# Nanobody substitutions against a DUF4143 domain-containing protein

The target, a DUF4143 domain-containing protein from Actinomycetes: MDVILENRQRQVVAIEVKAASTVRSDDFTGLRRVADRLGDDLIAGIVLYTGTSTLPFGDRMRAVPVSALWQL

The starting nanobody, numbered sequentially along its chain: QVQLQESGGGLVQAGGSLRLSCAASGGTSSIFADGWFRQAPGKEREFVAASFRAVDFKYYADSVRGRFTISRDNAKNTVYLEMNSLKPEDTAVYYCAAAVRLRVDSGFFTSESFWGQGTQVTVSS

Computed backbone of the complex, before any changes:
């Protein structure tokens, strides 16, 4: 797990970074462990990747294009 | 707000090298990621490279991996793109971008983004 964002209400977004255009369910293993530890405090687990589409990977888990950080 | 200014673009022969700079000012402590994008005539703006400030991870588009390097000088608030082994297909306007205040809600990934004006890179054969 590479980046953690926490707001003043202790809500957390956890981000893994991946240098590939494809994502698999096992890329979320670390983020799911964080979800288990944080419970509802984790509001999203994100794998940033070089693909083009935002893809769901279960509860609160998504693969997101790295370009989305700049709202592209 | 964050202001970005690119420099270092120009004309270069295929196989050559060029280093782009992106000087940042105003509110720069809130930046969590820096990026380079490019737009060739008649094409969509495409991702080139990105670097996170909190972790030492760098992303590259497949088309530039191994040839381009993103780096940062924190003291100067400047991000660089070193471009080597340039090809005519690298010809584009290059933009630097900064991302601040990442927010995620259940359907969307948002941040505030700031962009430079762009610098032209032309690679002749």
């Amino acid at each position: 797990m590479d980046v953690i964002l926490e707001n003043r209400q202790r809500q957390v977004v956890a981000i893994e970074v991946k240098a590939a255009s494809t994502v698999r369910s096992d890329d979320f293993t670390g983020l799911r462990r964080v979800a288990d530890r944080l419970g509802d405090d984790l509001i999203a687990g994100i794998v940033l990747y070089t693909g083009t589409s935002t893809l769901p990977f279960g509860d609160r888990m998504r693969a997101v294009p790295v370009s989305a950080l700049w709202q592209l | 707000q964050v202001q970005l200014q690119e420099s270092g673009g120009g004309l270069v022969q295929a196989g050559g090298s060029l280093r782009l700079s992106c000087a940042a000012s105003g509110g720069t402590s809130s930046i969590f990621a820096d990026g380079w994008f490019r737009q060739a005539p008649g094409k969509e703006r495409e991702f080139v490279a990105a670097s996170f400030r909190a972790v030492d991870f760098k992303y590259y588009a497949d088309s530039v991996r191994g040839r381009f390097t993103i780096s940062r000088d924190n003291a100067k608030n400047t991000v660089y793109l070193e471009m080597n082994s340039l090809k005519p297909e690298d010809t584009a306007v290059y933009y630097c971008a900064a991302a601040v205040r990442l927010r995620v809600d259940s359907g969307f990934f948002t941040s505030e983004s700031f962009w430079g004006q762009g610098t032209q890179v032309t690679v002749s054969s």

All structures and binding outcomes here are computed predictions, untested by experiment.

## Trial 1: G35→A

G35→A in CDR1 leaves predicted binding about the same. The glycine only grazes target W70, whereas the added methyl group packs against it. Elsewhere, binder V104 gains contact with target I43 and binder Y59 stops packing against target L48. A methyl group evidently fits but offers no clear advantage, and the starting design remains the parent.

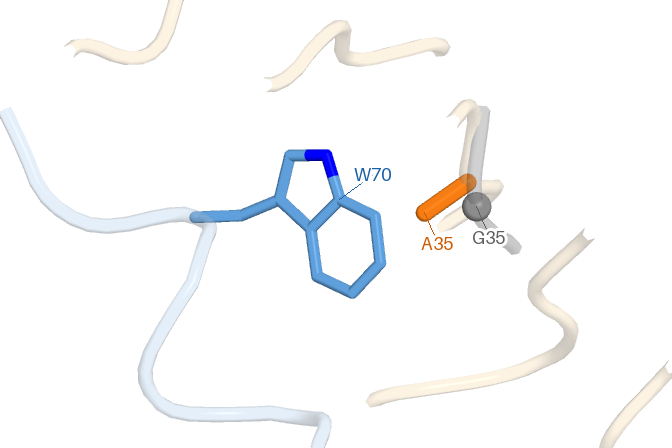
G35→A beside target W70, with the old side chain gray, the new one orange and target residues blue. In every panel, a dashed line is a polar contact in that particular model; the text follows the consensus of the predictions, so the two can differ.

## Trial 2: F52→Y

F52→Y in CDR2 is predicted to weaken binding. The parent's phenylalanine lies against a hydrophobic patch formed by target V3, V17, L48 and L69, and the variant cannot be placed reliably on the target. Since tyrosine adds only a hydroxyl, the likely cost is crowding or the burial of a polar group without a partner.

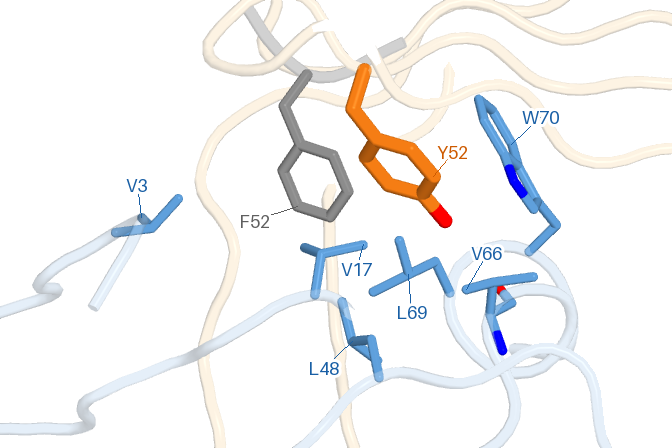
F52→Y with target V3, V17, L48, V66, L69 and W70.

## Trial 3: A33→I, F57→M and V104→G

With A33→I, F57→M and V104→G, computed binding goes down. In the parent, these CDR1, CDR2 and CDR3 residues rest on target W70, V17 and V13, respectively. Isoleucine may crowd the tryptophan, methionine replaces a rigid ring with a flexible chain, and glycine removes a hydrophobic side chain. The variant's placement is uncertain, and the effects cannot be separated.

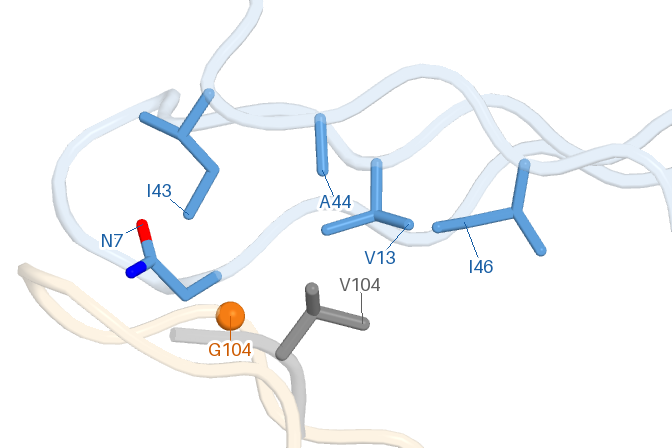
V104→G near target N7, V13, I43, A44 and I46.

## Trial 4: Y59→E, A97→R and A98→L

Combining Y59→E in CDR2 with A97→R and A98→L in CDR3 weakens predicted binding. The parent's Y59 packs against target V17, K18, L48, T50 and V66, and hydrogen-bonds to the backbone of K18 and L48. Binder A97 rests on target W70, which A98 just brushes. No dependable complex emerges, plausibly because glutamate cannot replace the ring's broad surface or because the larger CDR3 residues crowd W70.

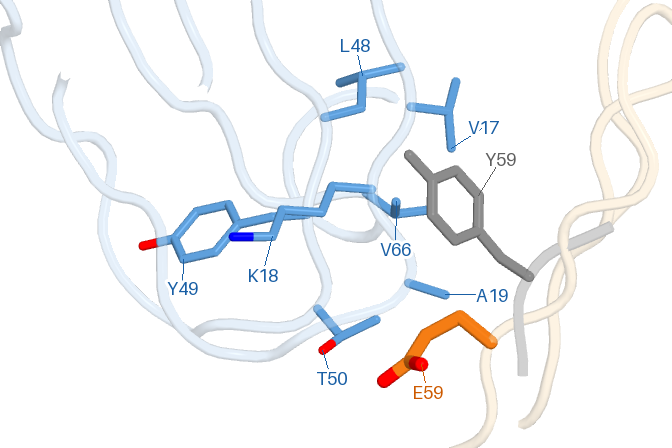
Y59→E with target V17, K18, A19, L48, Y49, T50 and V66.

## Trial 5: G35→D and D105→H

Computed binding falls with G35→D and D105→H. The parent's G35 lies at the edge of target W70, while D105 in CDR3 has no persistent target contact. The variant's binding geometry is unresolved. Alanine is tolerated at position 35, so the charge or size of aspartate may be the difficulty, although the histidine could also disturb CDR3.

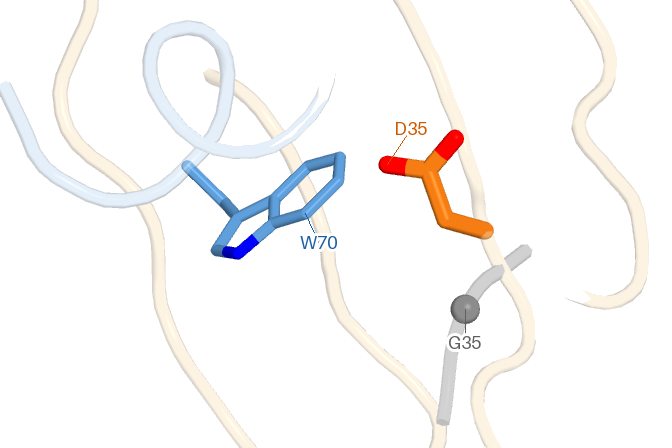
G35→D beside target W70.

## Trial 6: L102→R and S113→G

The CDR3 pair L102→R and S113→G is predicted to weaken binding. In the parent, L102 packs against target L5, and S113 both touches target W70 and hydrogen-bonds to its backbone. Arginine brings charge to a hydrophobic contact, and glycine removes the serine side chain. Either could contribute, and the variant has no trustworthy placement to distinguish them.

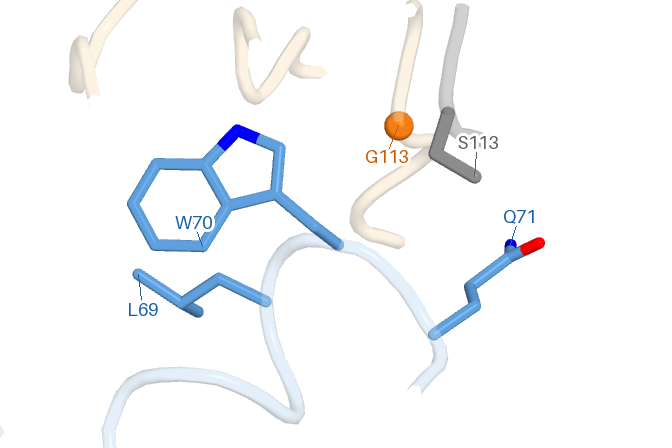
S113→G with target L69, W70 and Q71.

## Trial 7: F32→I, A33→I and S111→P

F32→I and A33→I in CDR1, together with S111→P in CDR3, lower computed binding. The parent's F32 and A33 pack against target L69 and W70, respectively. Its S111 hydrogen-bonds to the backbone of target L69 and uses its own backbone to bond with target Q71. Proline has neither a hydroxyl nor an amide hydrogen, so it may break these links, but the variant's position is uncertain and the isoleucines could also be responsible.

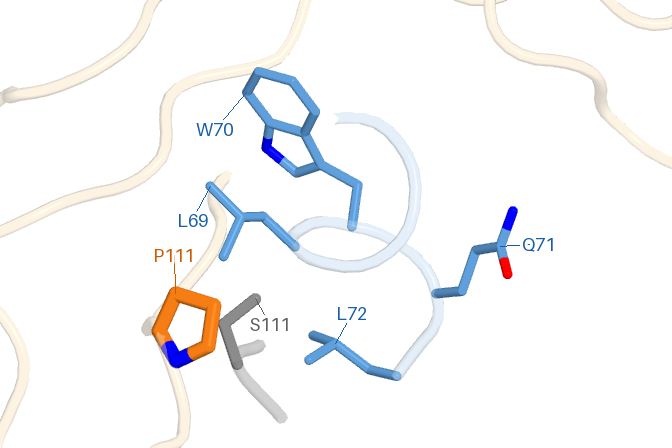
S111→P with target L69, W70, Q71 and L72.

## Trial 8: F57→K, F109→L and S111→T

F57→K in CDR2, with F109→L and S111→T in CDR3, is predicted to strengthen binding. Like the phenylalanine, K57 packs against target V17, but it also hydrogen-bonds to that residue's backbone and forms a salt bridge with target D2. Lysine's hydrocarbon stem and charged tip appear to suit this mixed surface.

Binder position 109 shifts from target L48, V64 and L69 to I15 and I46. Binder T111 keeps the serine's hydrogen bonds and adds packing against target L69, while binder Y59 loses its bond to the target L48 backbone. No substitution can be credited alone, and all three enter the new parent.

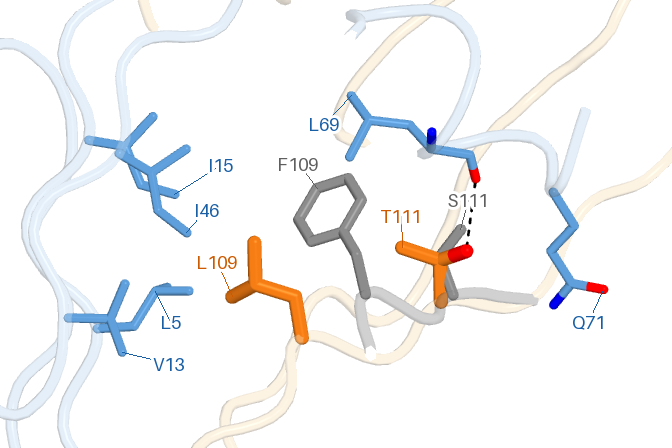
F109→L and S111→T with target L5, V13, I15, I46, L69 and Q71.

## Trial 9: F32→Y and V104→N

Computed binding goes down with F32→Y and V104→N. Binder Y32 still packs against target L69, but N104 gives up the valine's contacts with target L5 and V13. Binder L109 also leaves target I15, and T111 loses its bond to the target L69 backbone. A polar amide facing hydrophobic strand residues is the likelier cause, though it is not tested alone.

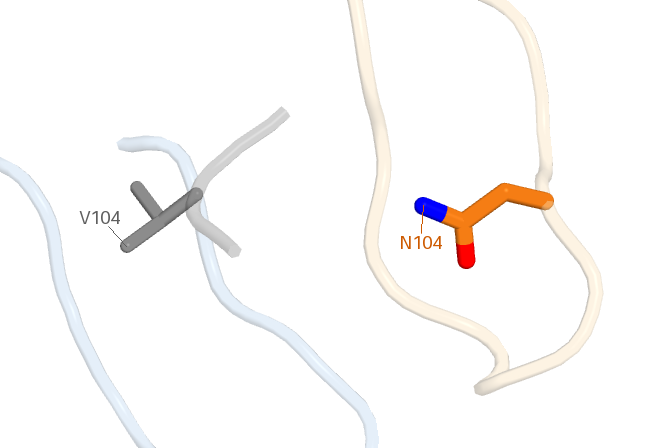
V104→N, with no target residue near enough to be drawn.

## Trial 10: G35→M, A98→L and T111→A

Together, G35→M, A98→L and T111→A weaken predicted binding. The parent's G35 skims target W70, A98 bonds to W70 through its own backbone, and T111 engages target L69 and Q71. The variant gives no reliable complex. Methionine and leucine may be too bulky near the tryptophan, while alanine lacks the hydroxyl that serine and threonine share at position 111.

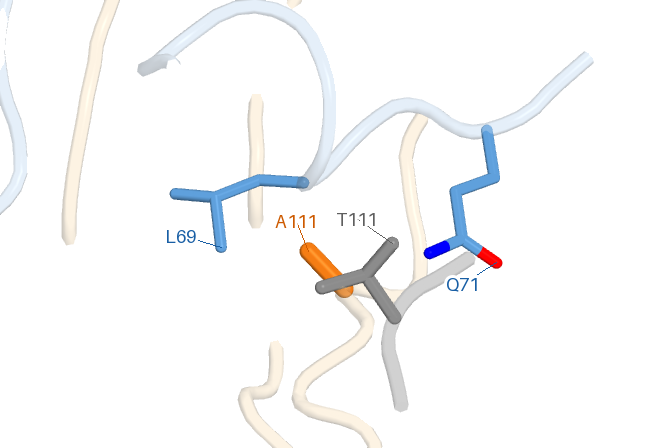
T111→A with target L69 and Q71.

## Trial 11: A50→R and S106→E

A50→R in CDR2 and S106→E in CDR3 are predicted to weaken binding greatly. In the parent, A50 packs against target W70 and S106 makes no lasting contact. A long, charged arginine probably fits poorly where a methyl group meets the indole ring. The variant's placement is unresolved, however, and the glutamate may share the cost.

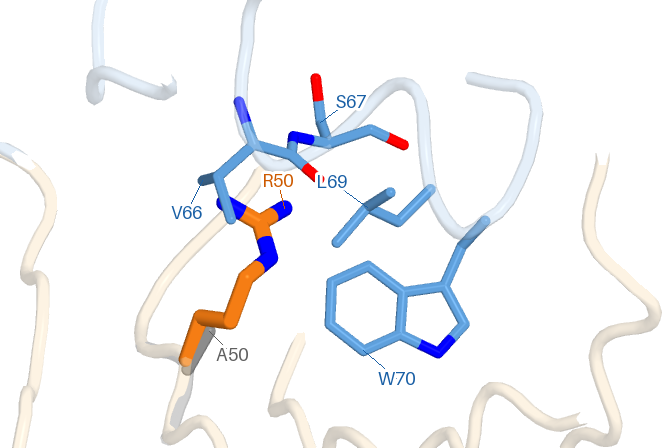
A50→R near target V66, S67, L69 and W70.

## Trial 12: S113→G

On its own, S113→G leaves computed binding essentially unchanged. The serine's packing against target W70 dwindles to a marginal touch, and binder T111 stops packing against target L69. The side chain thus seems dispensable in this parent, which is retained. This points toward L102→R as the liability in trial 6, although that trial has a different parent.

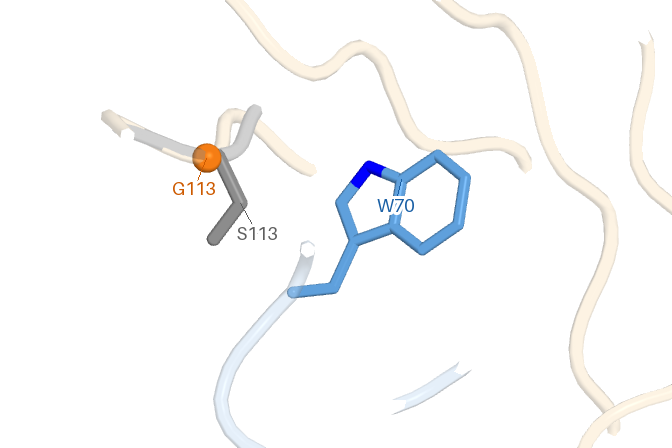
S113→G beside target W70.

## Trial 13: A50→F, K57→I, A99→V and S113→V

With A50→F, K57→I, A99→V and S113→V, predicted binding weakens. The parent's A50, A99 and S113 all pack against target W70, and each replacement is larger. Isoleucine also cannot reproduce the salt bridge from binder K57 to target D2. Crowding and lost charge pairing are both plausible, but neither can be confirmed without a dependable model of the complex.

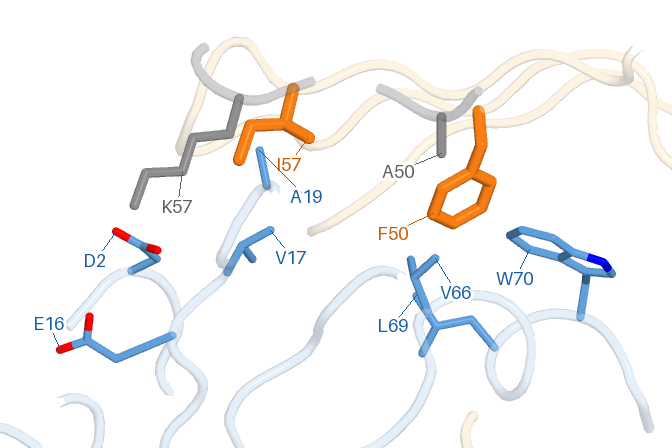
K57→I and A50→F with target D2, E16, V17, A19, V66, L69 and W70.

## Trial 14: D34→V, V104→L, S106→P and F108→G

D34→V in CDR1, with V104→L, S106→P and F108→G in CDR3, is predicted to strengthen binding greatly. Binder L104 keeps the valine's contacts with target L5 and V13 and extends to E6 and N7. Binder positions 106 and 108 have no regular contacts in the parent, but P106 now bonds through its backbone to target R62, and G108 lightly touches target V13, A44, I46 and R62. Binder V34, like the aspartate, only skims target W70.

Elsewhere, binder Y59 regains its bond to the target L48 backbone, the A97 backbone bonds to target W70, and A99 reaches target L69. Binder L102 leaves target L5, and L109 leaves target I15 and I46. The pattern suggests that CDR3 settles differently, perhaps helped by proline's rigidity and glycine's small size. The contributions are inseparable, and all four substitutions are carried forward.

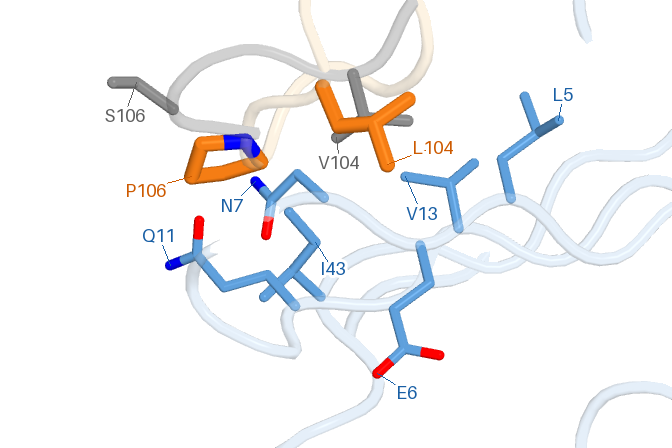
V104→L and S106→P with target L5, E6, N7, Q11, V13 and I43.

## Trial 15: F52→I and R103→A

Computed binding goes up with F52→I and R103→A. Phenylalanine packs against target L48 and L69, whereas isoleucine only brushes these and V17. Binder position 103 in CDR3 has no sustained contact before or after, and binder Y59 loses its packing and hydrogen bond with target K18. The contacts do not explain the gain. Both substitutions pass into the new parent.

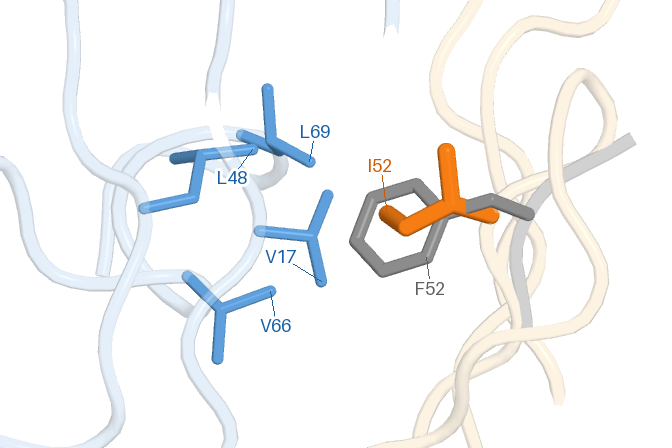
F52→I with target V17, L48, V66 and L69.

## Trial 16: V34→T, L104→H and G108→S

V34→T, L104→H and G108→S send computed binding sharply down. Binder T34 still grazes target W70, but H104 loses the leucine's packing on target L5, E6, N7 and V13, and S108 loses the glycine's light contacts. Binder K57 stops packing against target D2, R101 loses a bond to the target E6 backbone, and L109 replaces A99 against target L69. As with asparagine, a polar residue at position 104 may be unsuitable, though the other substitutions could contribute.

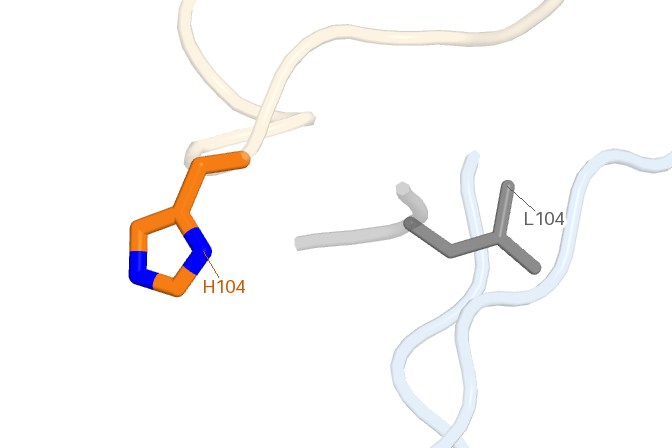
L104→H, with no target residue close enough to appear.

## Trial 17: A54→S

A54→S in CDR2 is predicted to strengthen binding. The alanine packs against target V3, whereas the serine has no stable target contact. Binder V55 moves from target D2 to V17, and K57 gains a hydrogen bond to the V17 backbone, losing its packing against D2 but keeping the salt bridge. The benefit therefore seems indirect, perhaps arising from a small shift of CDR2. The serine is kept.

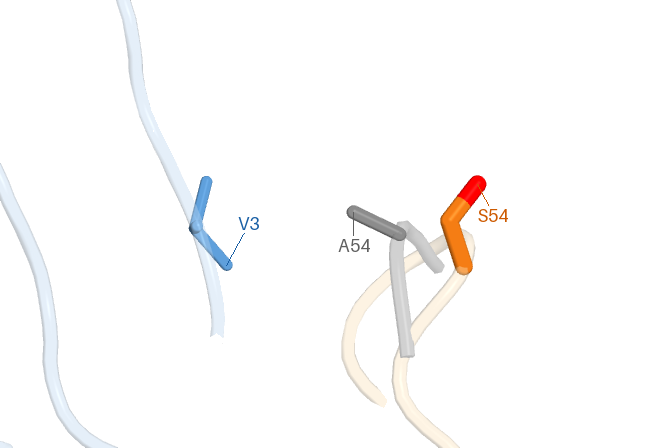
A54→S beside target V3.

## The final design

The design from trial 17 is the best overall, with a confidently modelled interface and much stronger predicted binding than the start. It carries D34→V, F52→I, A54→S, F57→K, R103→A, V104→L, S106→P, F108→G, F109→L and S111→T.

Its sequence is: QVQLQESGGGLVQAGGSLRLSCAASGGTSSIFAVGWFRQAPGKEREFVAASIRSVDKKYYADSVRGRFTISRDNAKNTVYLEMNSLKPEDTAVYYCAAAVRLALDPGGLTTESFWGQGTQVTVSS

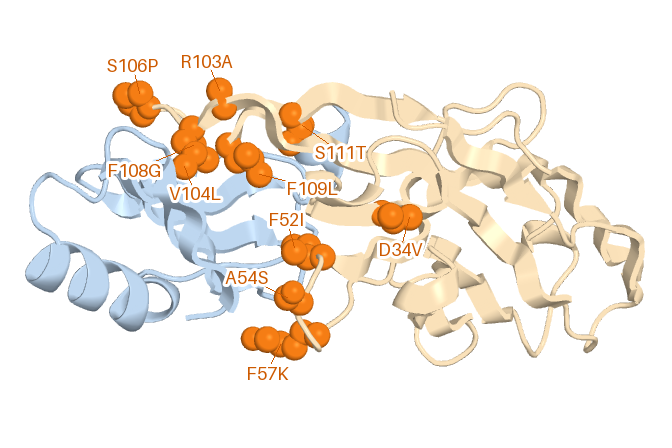
The whole final complex, with the target pale blue, the binder pale orange and side chains that differ from the start as orange spheres.

## What the predictions favor

Target W70 is the hub of the modelled interface, enclosed by binder A33, A50, A97, A99 and S113 and by framework F37 and W115. The predictions favor small residues at the CDR positions here, with glycine or alanine at 35. Bulky or charged replacements around W70 consistently accompany weaker predicted binding, although always in combination with other changes.

Beside this hub, the predictions favor F32 against target L5 and L69, and serine or threonine at binder 111 to hydrogen-bond with target L69 and Q71. In CDR2, they favor Y59 across the target surface around V17, L48 and V66, lysine at 57 to pair with target D2, and serine at 54. Position 52 accepts phenylalanine or isoleucine, but tyrosine is best avoided.

For the target patch around L5 and V13, the predictions favor an aliphatic residue at binder 104, with leucine in the best design; variants carrying glycine, asparagine or histidine there all fare worse. That leucine comes with P106 and G108, a combination that appears to let the CDR3 backbone hydrogen-bond to target R62.